Client: The target is the bacterial thiamine biosynthesis protein ThiS: MEIRINGREERRKACSIAELVAGRGLTAGSLIVEHNGRIIKQDDWGEVMLGQGDVLEMLNFVGGG

The starting antibody Fv, with each chain numbered sequentially, is: VH: QVQLVQSGAEVKKTGSSVKVSCKASGYNFGIHTVHWVRQAPGQALEWMGHFNILIDRTKYNDKFKGRVTLTVDRSMSTAYMELSSLRSEDTAMYYCKTQTGYGVYWGQGTMVTVSS VL: DIVMTQSPDSLAVSLGERATINCKSSQSLLYSGNGYRQLTWYQQKPGQPPKLLIYWASTRASGVPDRFSGSGSGTDFTLTISSLQAEDVAVYYCQNYYDGRLTFGQGTKVEIK

In silico complex, binder last:
């Protein structure tokens, strides 16, 4: 399926948001995920499966710089 | 291929504690939440809490306030549920369950019998 | 807190007849702010853990016969067994998921009349 992550098109097999986060090596700490215009709480990532044409925005605030 | 294998049945006295294990295999233990659900004989399923392994965080059903402690051992791919201050009403089948991108999986259950 | 209420508590149906189980949530199952909440149906036979039947309100799990169907949205959901078979005698549970919490209906026992 094709999805758009942070403005870039990607081809991927079906997966949950949790699987996507883990597979990209992202730290879960301050990570915010917006799926199709809606913020998905971290406890819900495992329950939201990605589908064809989905749009994800992933924002990670890293403190202390 | 996904498998959740729980520890054996327990008989406990009121006021004691029980710790049930749930060993996972066939998937990445580190990214999927483990839920604990119990069922008293002839009764409905009741959610006890979860351990979100990916973010290292727990949530509990308020009904159990302070009596349930959930932990994991990542090296052993094992989740634990400890229930303290046992009462006869805690007699139930205790299940672990998880969801992967491939489905919903339940452990076989652990019967805990609490006698006065 | 979300409360899931099933009706009826028990149901006796003749072989080959339709069984209908309702599940009502106290709040809409659309997740506030992200639009996703999932309603799940389980079948449970004596001495066994629950078995997944339906997820996302209407999607049959792999290996589940097509006589099982799920429908509904918002607060009102239905599990239908179009032609009851002997092996369908079980207790059926609906389940809601919200903010990491699971909530189960009280169960509906289906028996052969």
């Amino acid at each position: 399926m094709e999805i758009r992550i942070n403005g870039r098109e990607e081809r991927r097999k079906a997966c949950s948001i949790a699987e996507l986060v883990a597979g990209r090596g992202l730290t879960a700490g301050s990570l915010i995920v917006e799926h199709n215009g809606r913020i998905i709480k971290q406890d819900d990532w495992g329950e939201v499966m990605l589908g064809q044409g989905d749009v994800l925005e992933m924002l990670n605030f890293v403190g202390g710089g | 291929q996904v498998q959740l294998v729980q520890s054996g049945a327990e008989v406990k006295k009121t006021g004691s504690s029980v710790k049930v294990s749930c060993k996972a295999s066939g998937y990445n233990f580190g990214i999927h939440t483990v839920h604990w659900v119990r069922q008293a004989p002839g009764q409905a399923l009741e959610w006890m809490g979860h351990f979100n392994i990916l973010i290292d965080r727990t949530k509990y059903n308020d009904k159990f306030k302070g009596r349930v402690t959930l932990t994991v051992d990542r090296s052993m791919s094992t989740a634990y549920m400890e229930l303290s201050s046992l009462r006869s009403e805690d007699t139930a089948m205790y299940y672990c369950k998880t969801q992967t991108g491939y489905g919903v999986y339940w452990g076989q259950g652990t019967m805990v019998t609490v006698s006065s | 807190d979300i409360v899931m209420t099933q009706s009826p508590d028990s149901l006796a149906v003749s072989l080959g007849e339709r069984a209908t189980i309702n599940c009502k949530s106290s709040q809409s199952l659309l997740y506030s702010g992200n639009g996703y909440r999932q309603l799940t149906w389980y079948q449970q036979k004596p001495g066994q853990p629950p078995k997944l039947l339906i997820y996302w309100a209407s999607t049959r799990a792999s290996g589940v016969p097509d006589r099982f169907s799920g429908s509904g949205s918002g607060t009102d959901f239905t599990l239908t067994i179009s032609s009851l078979q002997a092996e369908d005698v079980a207790v059926y549970y609906c389940q809601n998921y919200y903010d990491g919490r699971l909530t189960f209906g009280q169960g509906t026992k289906v028996e052969i009349k």

Where does it sit?

Consultant: Its VH loops meet the target's helical Ala18, Glu19 and Ala22, and VH His50, Asn52 and Lys59 converge on target Asp43. The VL loops reach target Lys41, Asp44, Glu47 and Met49. All structures and outcomes here are computed predictions, and none has been measured by experiment. Each variant is compared with the parent, the best design so far.

Client: What does VL W56F do?

Consultant: It ranks lower. Trp56, in CDR-L2, rests against target Met49, and phenylalanine may offer too little surface to replace it. The variant has no reliable pose, so that is only an inference.

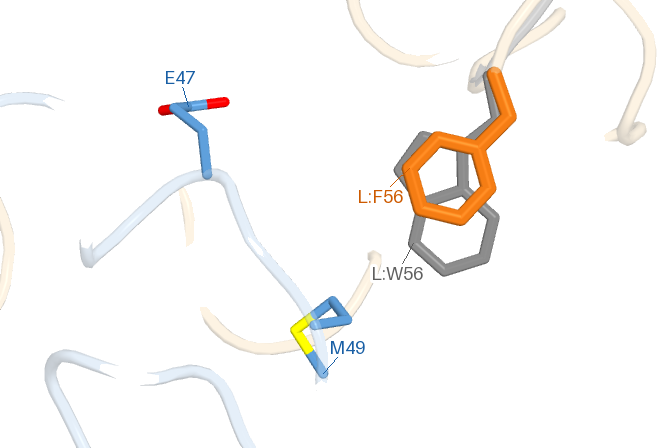
VL W56F overlaid on the parent's pose near target Glu47 and Met49, with the old side chain gray, the new orange and the target blue. Here and below, any dashes link polar atoms that lie close in one sampled model; a bond that most other predictions lack is treated as absent in the text.

Client: And VH N52Y?

Consultant: That is computed to be strongly unfavorable. Asn52, in CDR-H2, hydrogen-bonds to target Asp43. The tyrosine variant cannot be placed with confidence, and its ring is probably too bulky for a short amide's job.

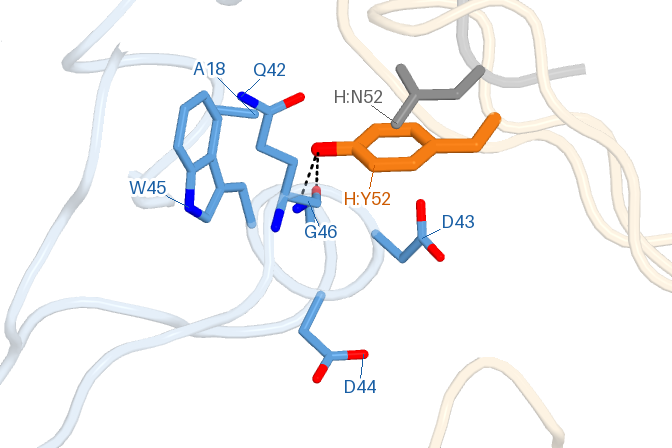
VH N52Y with target Ala18 and Gln42 through Gly46.

Client: How does VH Q99Y fare?

Consultant: The modelled interaction gets much weaker. Gln99, in CDR-H3, only grazes target Gly46 and Glu47. A rigid ring may fit there less easily than a flexible chain, though the new pose is too uncertain to tell.

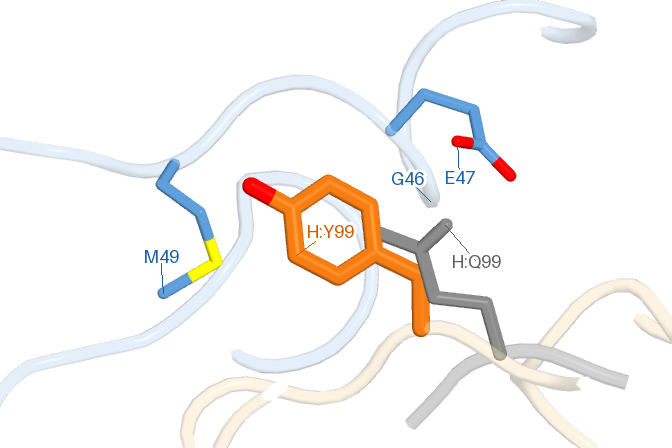
VH Q99Y with target Gly46, Glu47 and Met49.

Client: What about VH L54I?

Consultant: It is predicted to be harmful. Leu54, in CDR-H2, nestles against target Ala18, Ala22 and Trp45. Isoleucine is equally hydrophobic but branches nearer the backbone, so shape seems to matter, although no dependable pose confirms it.

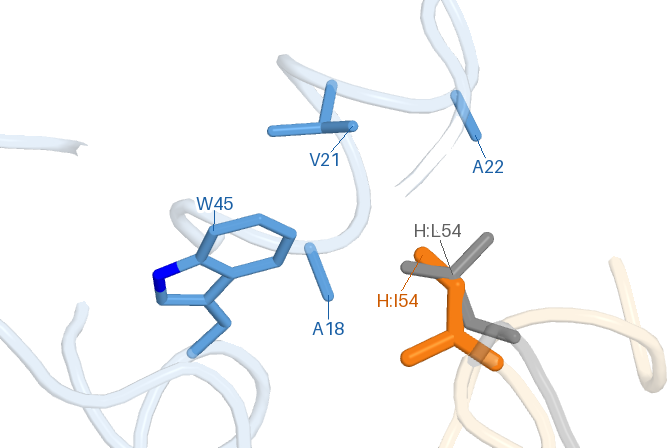
VH L54I with target Ala18, Val21, Ala22 and Trp45.

Client: And VL G33Q?

Consultant: This variant ranks lower. Gly33, in CDR-L1, has no lasting contact with the target, and the variant's placement is unclear, so contacts offer no explanation. The loop may need glycine's backbone freedom.

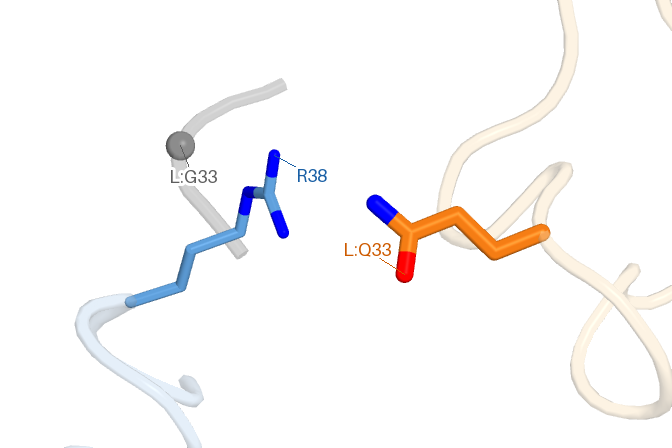
VL G33Q overlaid on the parent's pose near target Arg38.

Client: What happens with VH N52Q?

Consultant: It is predicted to be very harmful, and the pose becomes unreliable. Glutamine keeps the amide that bonds to target Asp43 but carries it a carbon farther out, which suggests that reach matters as well as chemistry.

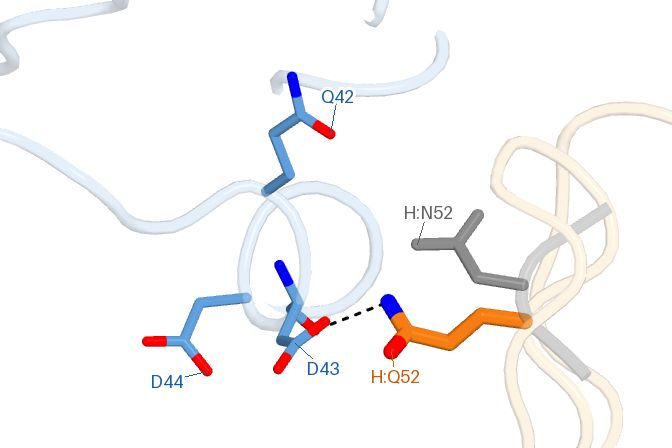
VH N52Q with target Gln42, Asp43 and Asp44.

Client: And VL Y31F?

Consultant: The modelled interaction gets weaker. Tyr31, in CDR-L1, just brushes target Asp44. Its hydroxyl may suit that polar edge, but the variant yields no trustworthy pose to show what is lost.

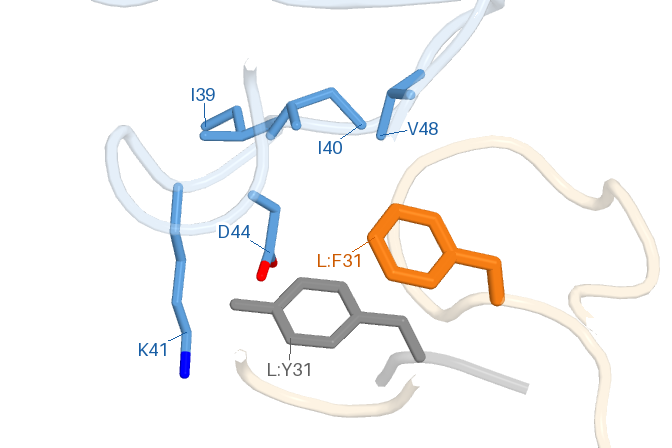
VL Y31F with target Ile39, Ile40, Lys41, Asp44 and Val48.

Client: What does VH T100E do?

Consultant: It is computed to be favorable and becomes the parent. Thr100, in CDR-H3, has no persistent target contact, while Glu100 lies near target Glu19. Like charges should repel, so the contacts do not explain this gain.

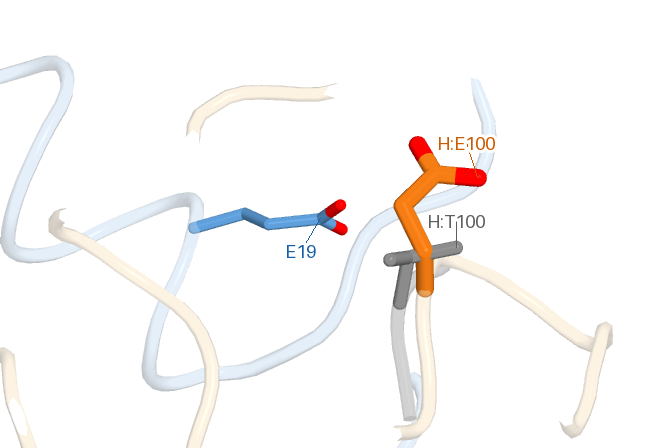
VH T100E with target Glu19.

Client: How about VL Y98H?

Consultant: It ranks far lower. Tyr98, in CDR-L3, lightly touches target Lys41 and Asp44, which hardly accounts for such a drop, and the variant's pose is uncertain. The larger ring may support the loop, whose Tyr97, Asp99 and Gly100 engage the target.

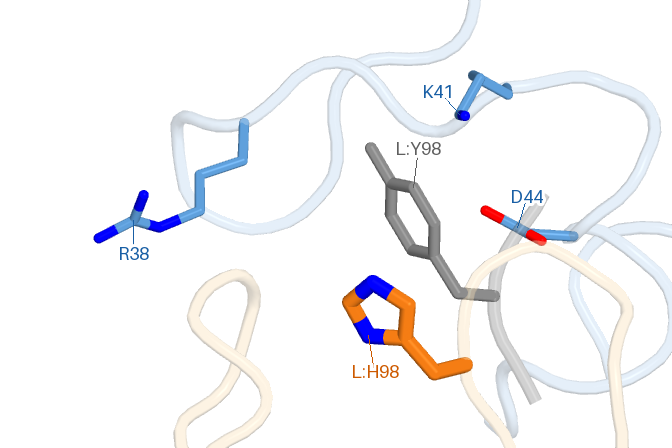
VL Y98H with target Arg38, Lys41 and Asp44.

Client: And VH N52E?

Consultant: The modelled interaction gets far weaker, without a credible pose. Asparagine can donate a hydrogen bond to target Asp43, whereas charged glutamate cannot and would repel it. Tyrosine, glutamine and glutamate all outreach asparagine, so size may be their shared problem.

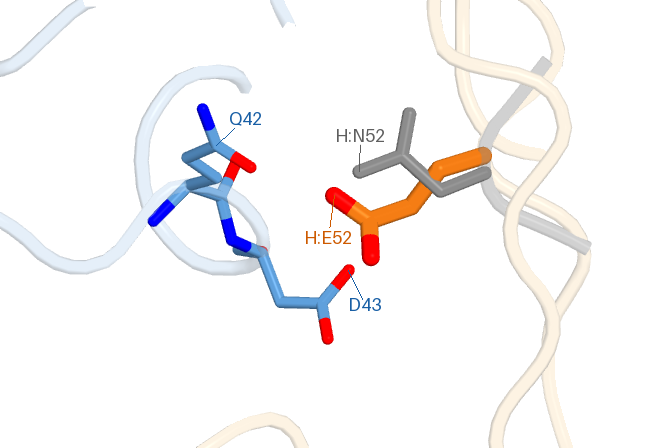
VH N52E overlaid on the parent's pose near target Gln42 and Asp43.

Client: What about VH Q99R?

Consultant: This is predicted to be helpful, and it is carried forward. Where glutamine skims target Gly46 and Glu47, arginine lies against Met49. New hydrogen bonds join VH His35 to target Glu47, the VH Gly101 backbone to Glu19, and VH Tyr102 to the Leu50 backbone. VL Asp99 also no longer crowds the like-charged target Asp43. A flexible, positive side chain plausibly suits this acidic surface in a way tyrosine does not.

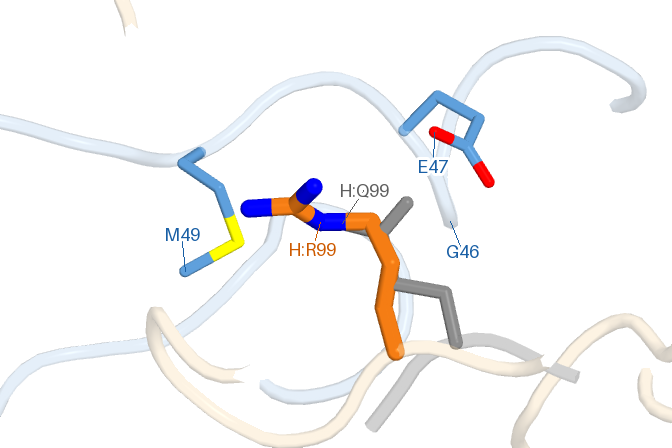
VH Q99R with target Gly46, Glu47 and Met49.

Client: And VH I31V?

Consultant: It ranks higher and becomes the parent. Ile31, in CDR-H1, contacts target Glu19 and Ala22. Valine keeps those and adds Ala18, perhaps because the smaller side chain settles closer to the helix.

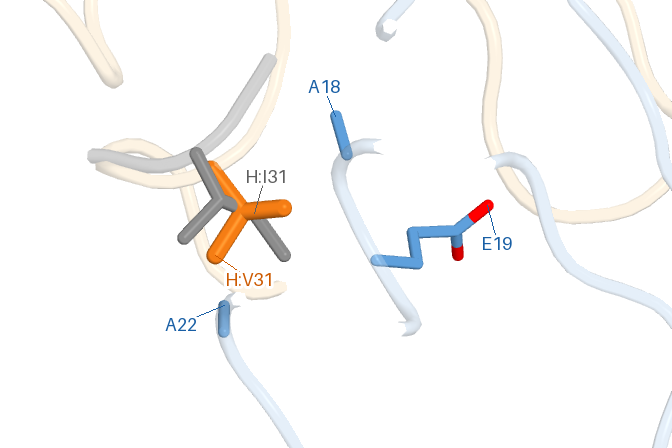
VH I31V with target Ala18, Glu19 and Ala22.

Client: What does VH Y102F do?

Consultant: It is computed to be unfavorable. This CDR-H3 ring still leans on target Ala14 and Met49, but the hydrogen bond to the Leu50 backbone disappears. The hydroxyl appears to matter when a ring occupies this spot.

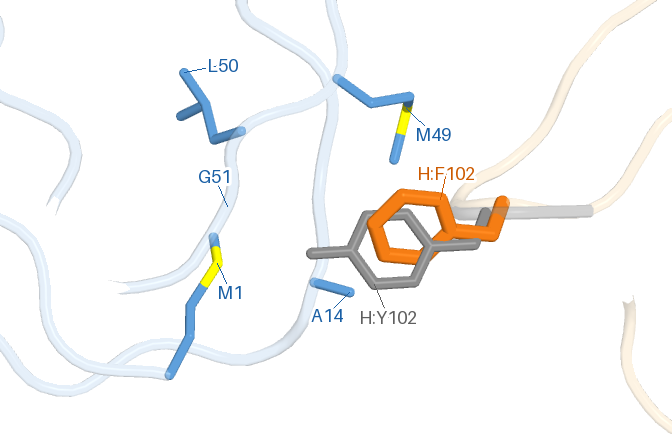
VH Y102F with target Met1, Ala14, Met49, Leu50 and Gly51.

Client: How does VH V31H fare?

Consultant: It is predicted to be harmless but no help, so valine stays. Histidine keeps target Ala22 and gives up Ala18 and Glu19. VH Leu54 gains contact with target Val21 and Ala22, while VH His50 and Asn52 lose their hydrogen bonds to Asp43. The changes may roughly cancel.

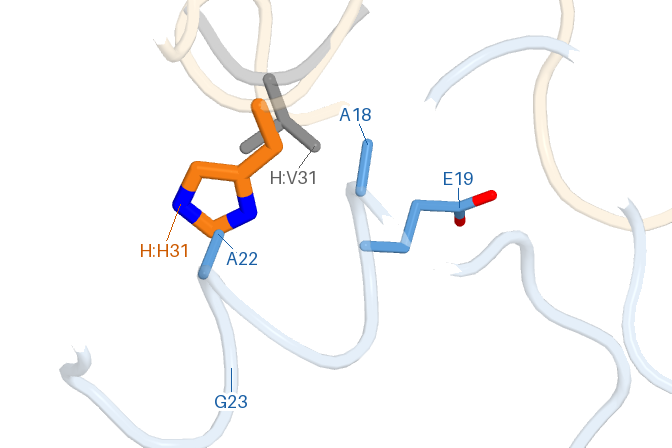
VH V31H with target Ala18, Glu19, Ala22 and Gly23.

Client: And VH Y102A?

Consultant: The modelled interaction gets stronger, making this the parent. Alanine only skims target Ala14 and Met49 and cannot make tyrosine's bond to Leu50. Hydrogen bonds from VL Asn34 to target Asn36 and from VL Arg37 to the Met49 backbone also go, but the VL Tyr31 backbone gains one to target Arg38. Removing bulk may let the Fv settle differently, which would explain why dropping the whole ring helps while dropping only its hydroxyl hurts.

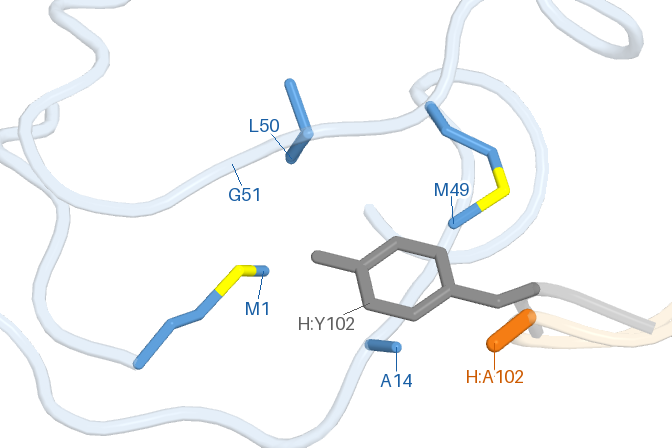
VH Y102A with target Met1, Ala14, Met49, Leu50 and Gly51.

Client: What about VH A102L?

Consultant: It ranks far lower. Leucine presses on target Ala14 more than alanine does, and VL Arg37 regains its bond to the target's Met49 backbone, but VL Tyr31 loses its bond to Arg38. As with phenylalanine, bulk without a polar partner seems costly.

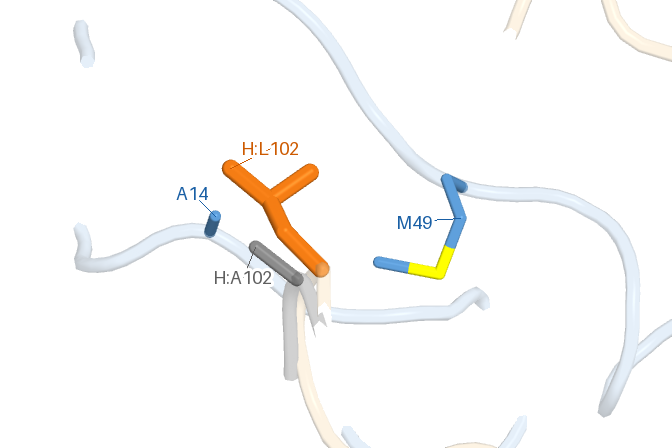
VH A102L with target Ala14 and Met49.

Client: And VH E100W?

Consultant: That is predicted to be harmful. Tryptophan replaces the like-charge pairing with close contact against target Glu19, and VH His32 gains hydrogen bonds to target Ser16, Glu19 and the Gly46 backbone. However, the VL Tyr31 bond to target Arg38 is lost. Added contacts need not mean better predicted binding.

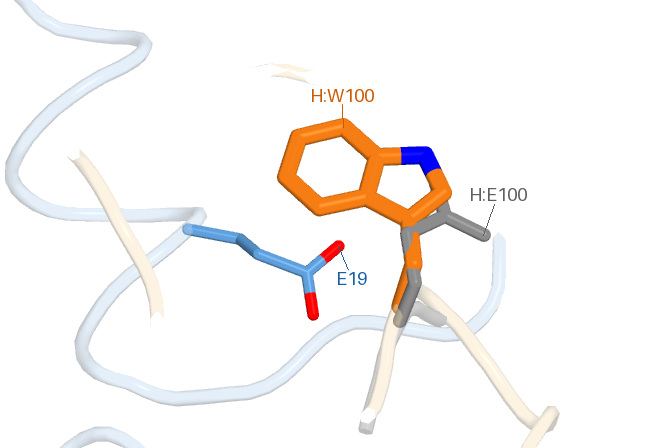
VH E100W with target Glu19.

Client: What does VH E100D do?

Consultant: It is computed to be strongly unfavorable. Aspartate keeps the negative charge near target Glu19, and the VL Tyr31 bond to target Arg38 again disappears. Charge alone cannot explain the preference for glutamate, so its length and flexibility may matter.

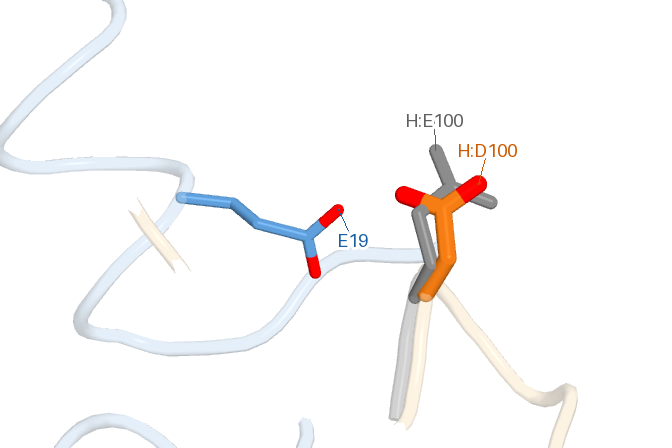
VH E100D with target Glu19.

Client: Which design is best overall?

Consultant: The one carrying VH I31V+Q99R+T100E+Y102A, with VL unchanged. It ranks far higher than the start, and its interface is predicted with confidence. Its sequence is: VH: QVQLVQSGAEVKKTGSSVKVSCKASGYNFGVHTVHWVRQAPGQALEWMGHFNILIDRTKYNDKFKGRVTLTVDRSMSTAYMELSSLRSEDTAMYYCKTREGAGVYWGQGTMVTVSS VL: DIVMTQSPDSLAVSLGERATINCKSSQSLLYSGNGYRQLTWYQQKPGQPPKLLIYWASTRASGVPDRFSGSGSGTDFTLTISSLQAEDVAVYYCQNYYDGRLTFGQGTKVEIK

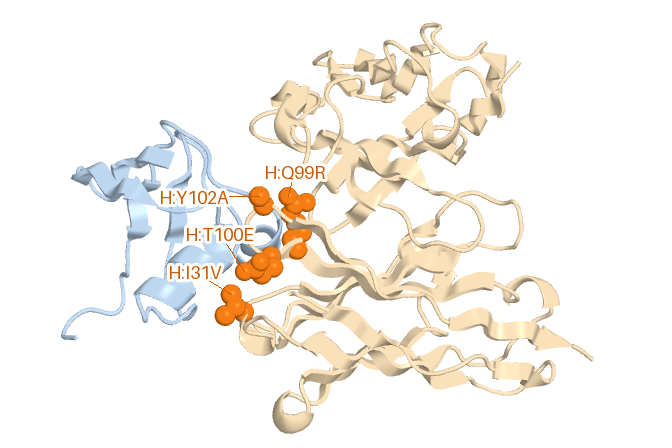
The final complex, with the target pale blue, the binder pale orange and the side chains that differ from the start as orange spheres.

Client: So what does this target want from a binder?

Consultant: The predictions favor polar and positive partners for its acidic stretch. Target Asp43 takes hydrogen bonds from VH His50 and Asn52 and a salt bridge from VH Lys59. Target Glu47 pairs with VH His35 and, in the final model, forms a salt bridge with VH Arg99. Target Asp44 bonds to VL Tyr97 and the VL Gly100 backbone. Further salt bridges link VL Asp99 to target Lys41 and VL Arg37 to target Asp54.

They also favor well-fitted hydrophobic side chains: VH Val31 against the target's Ala18 to Ala22 helix, VH Leu54 against Ala18 and Trp45, and the broad VL Trp56 over Met49, Leu50 and Gly51. Small alanine does best at VH 102, and glutamate at VH 100, for reasons the contacts leave open.

They argue against longer side chains at VH 52, isoleucine at VH 54, tyrosine at VH 99, tryptophan or aspartate at VH 100, and purely hydrophobic bulk at VH 102. In VL, they favor keeping Tyr31, Gly33 and Tyr98, however slight their starting contacts. Several lower-ranking variants lose the bond between the VL Tyr31 backbone and target Arg38, so it looks worth preserving, though no variant isolates its effect.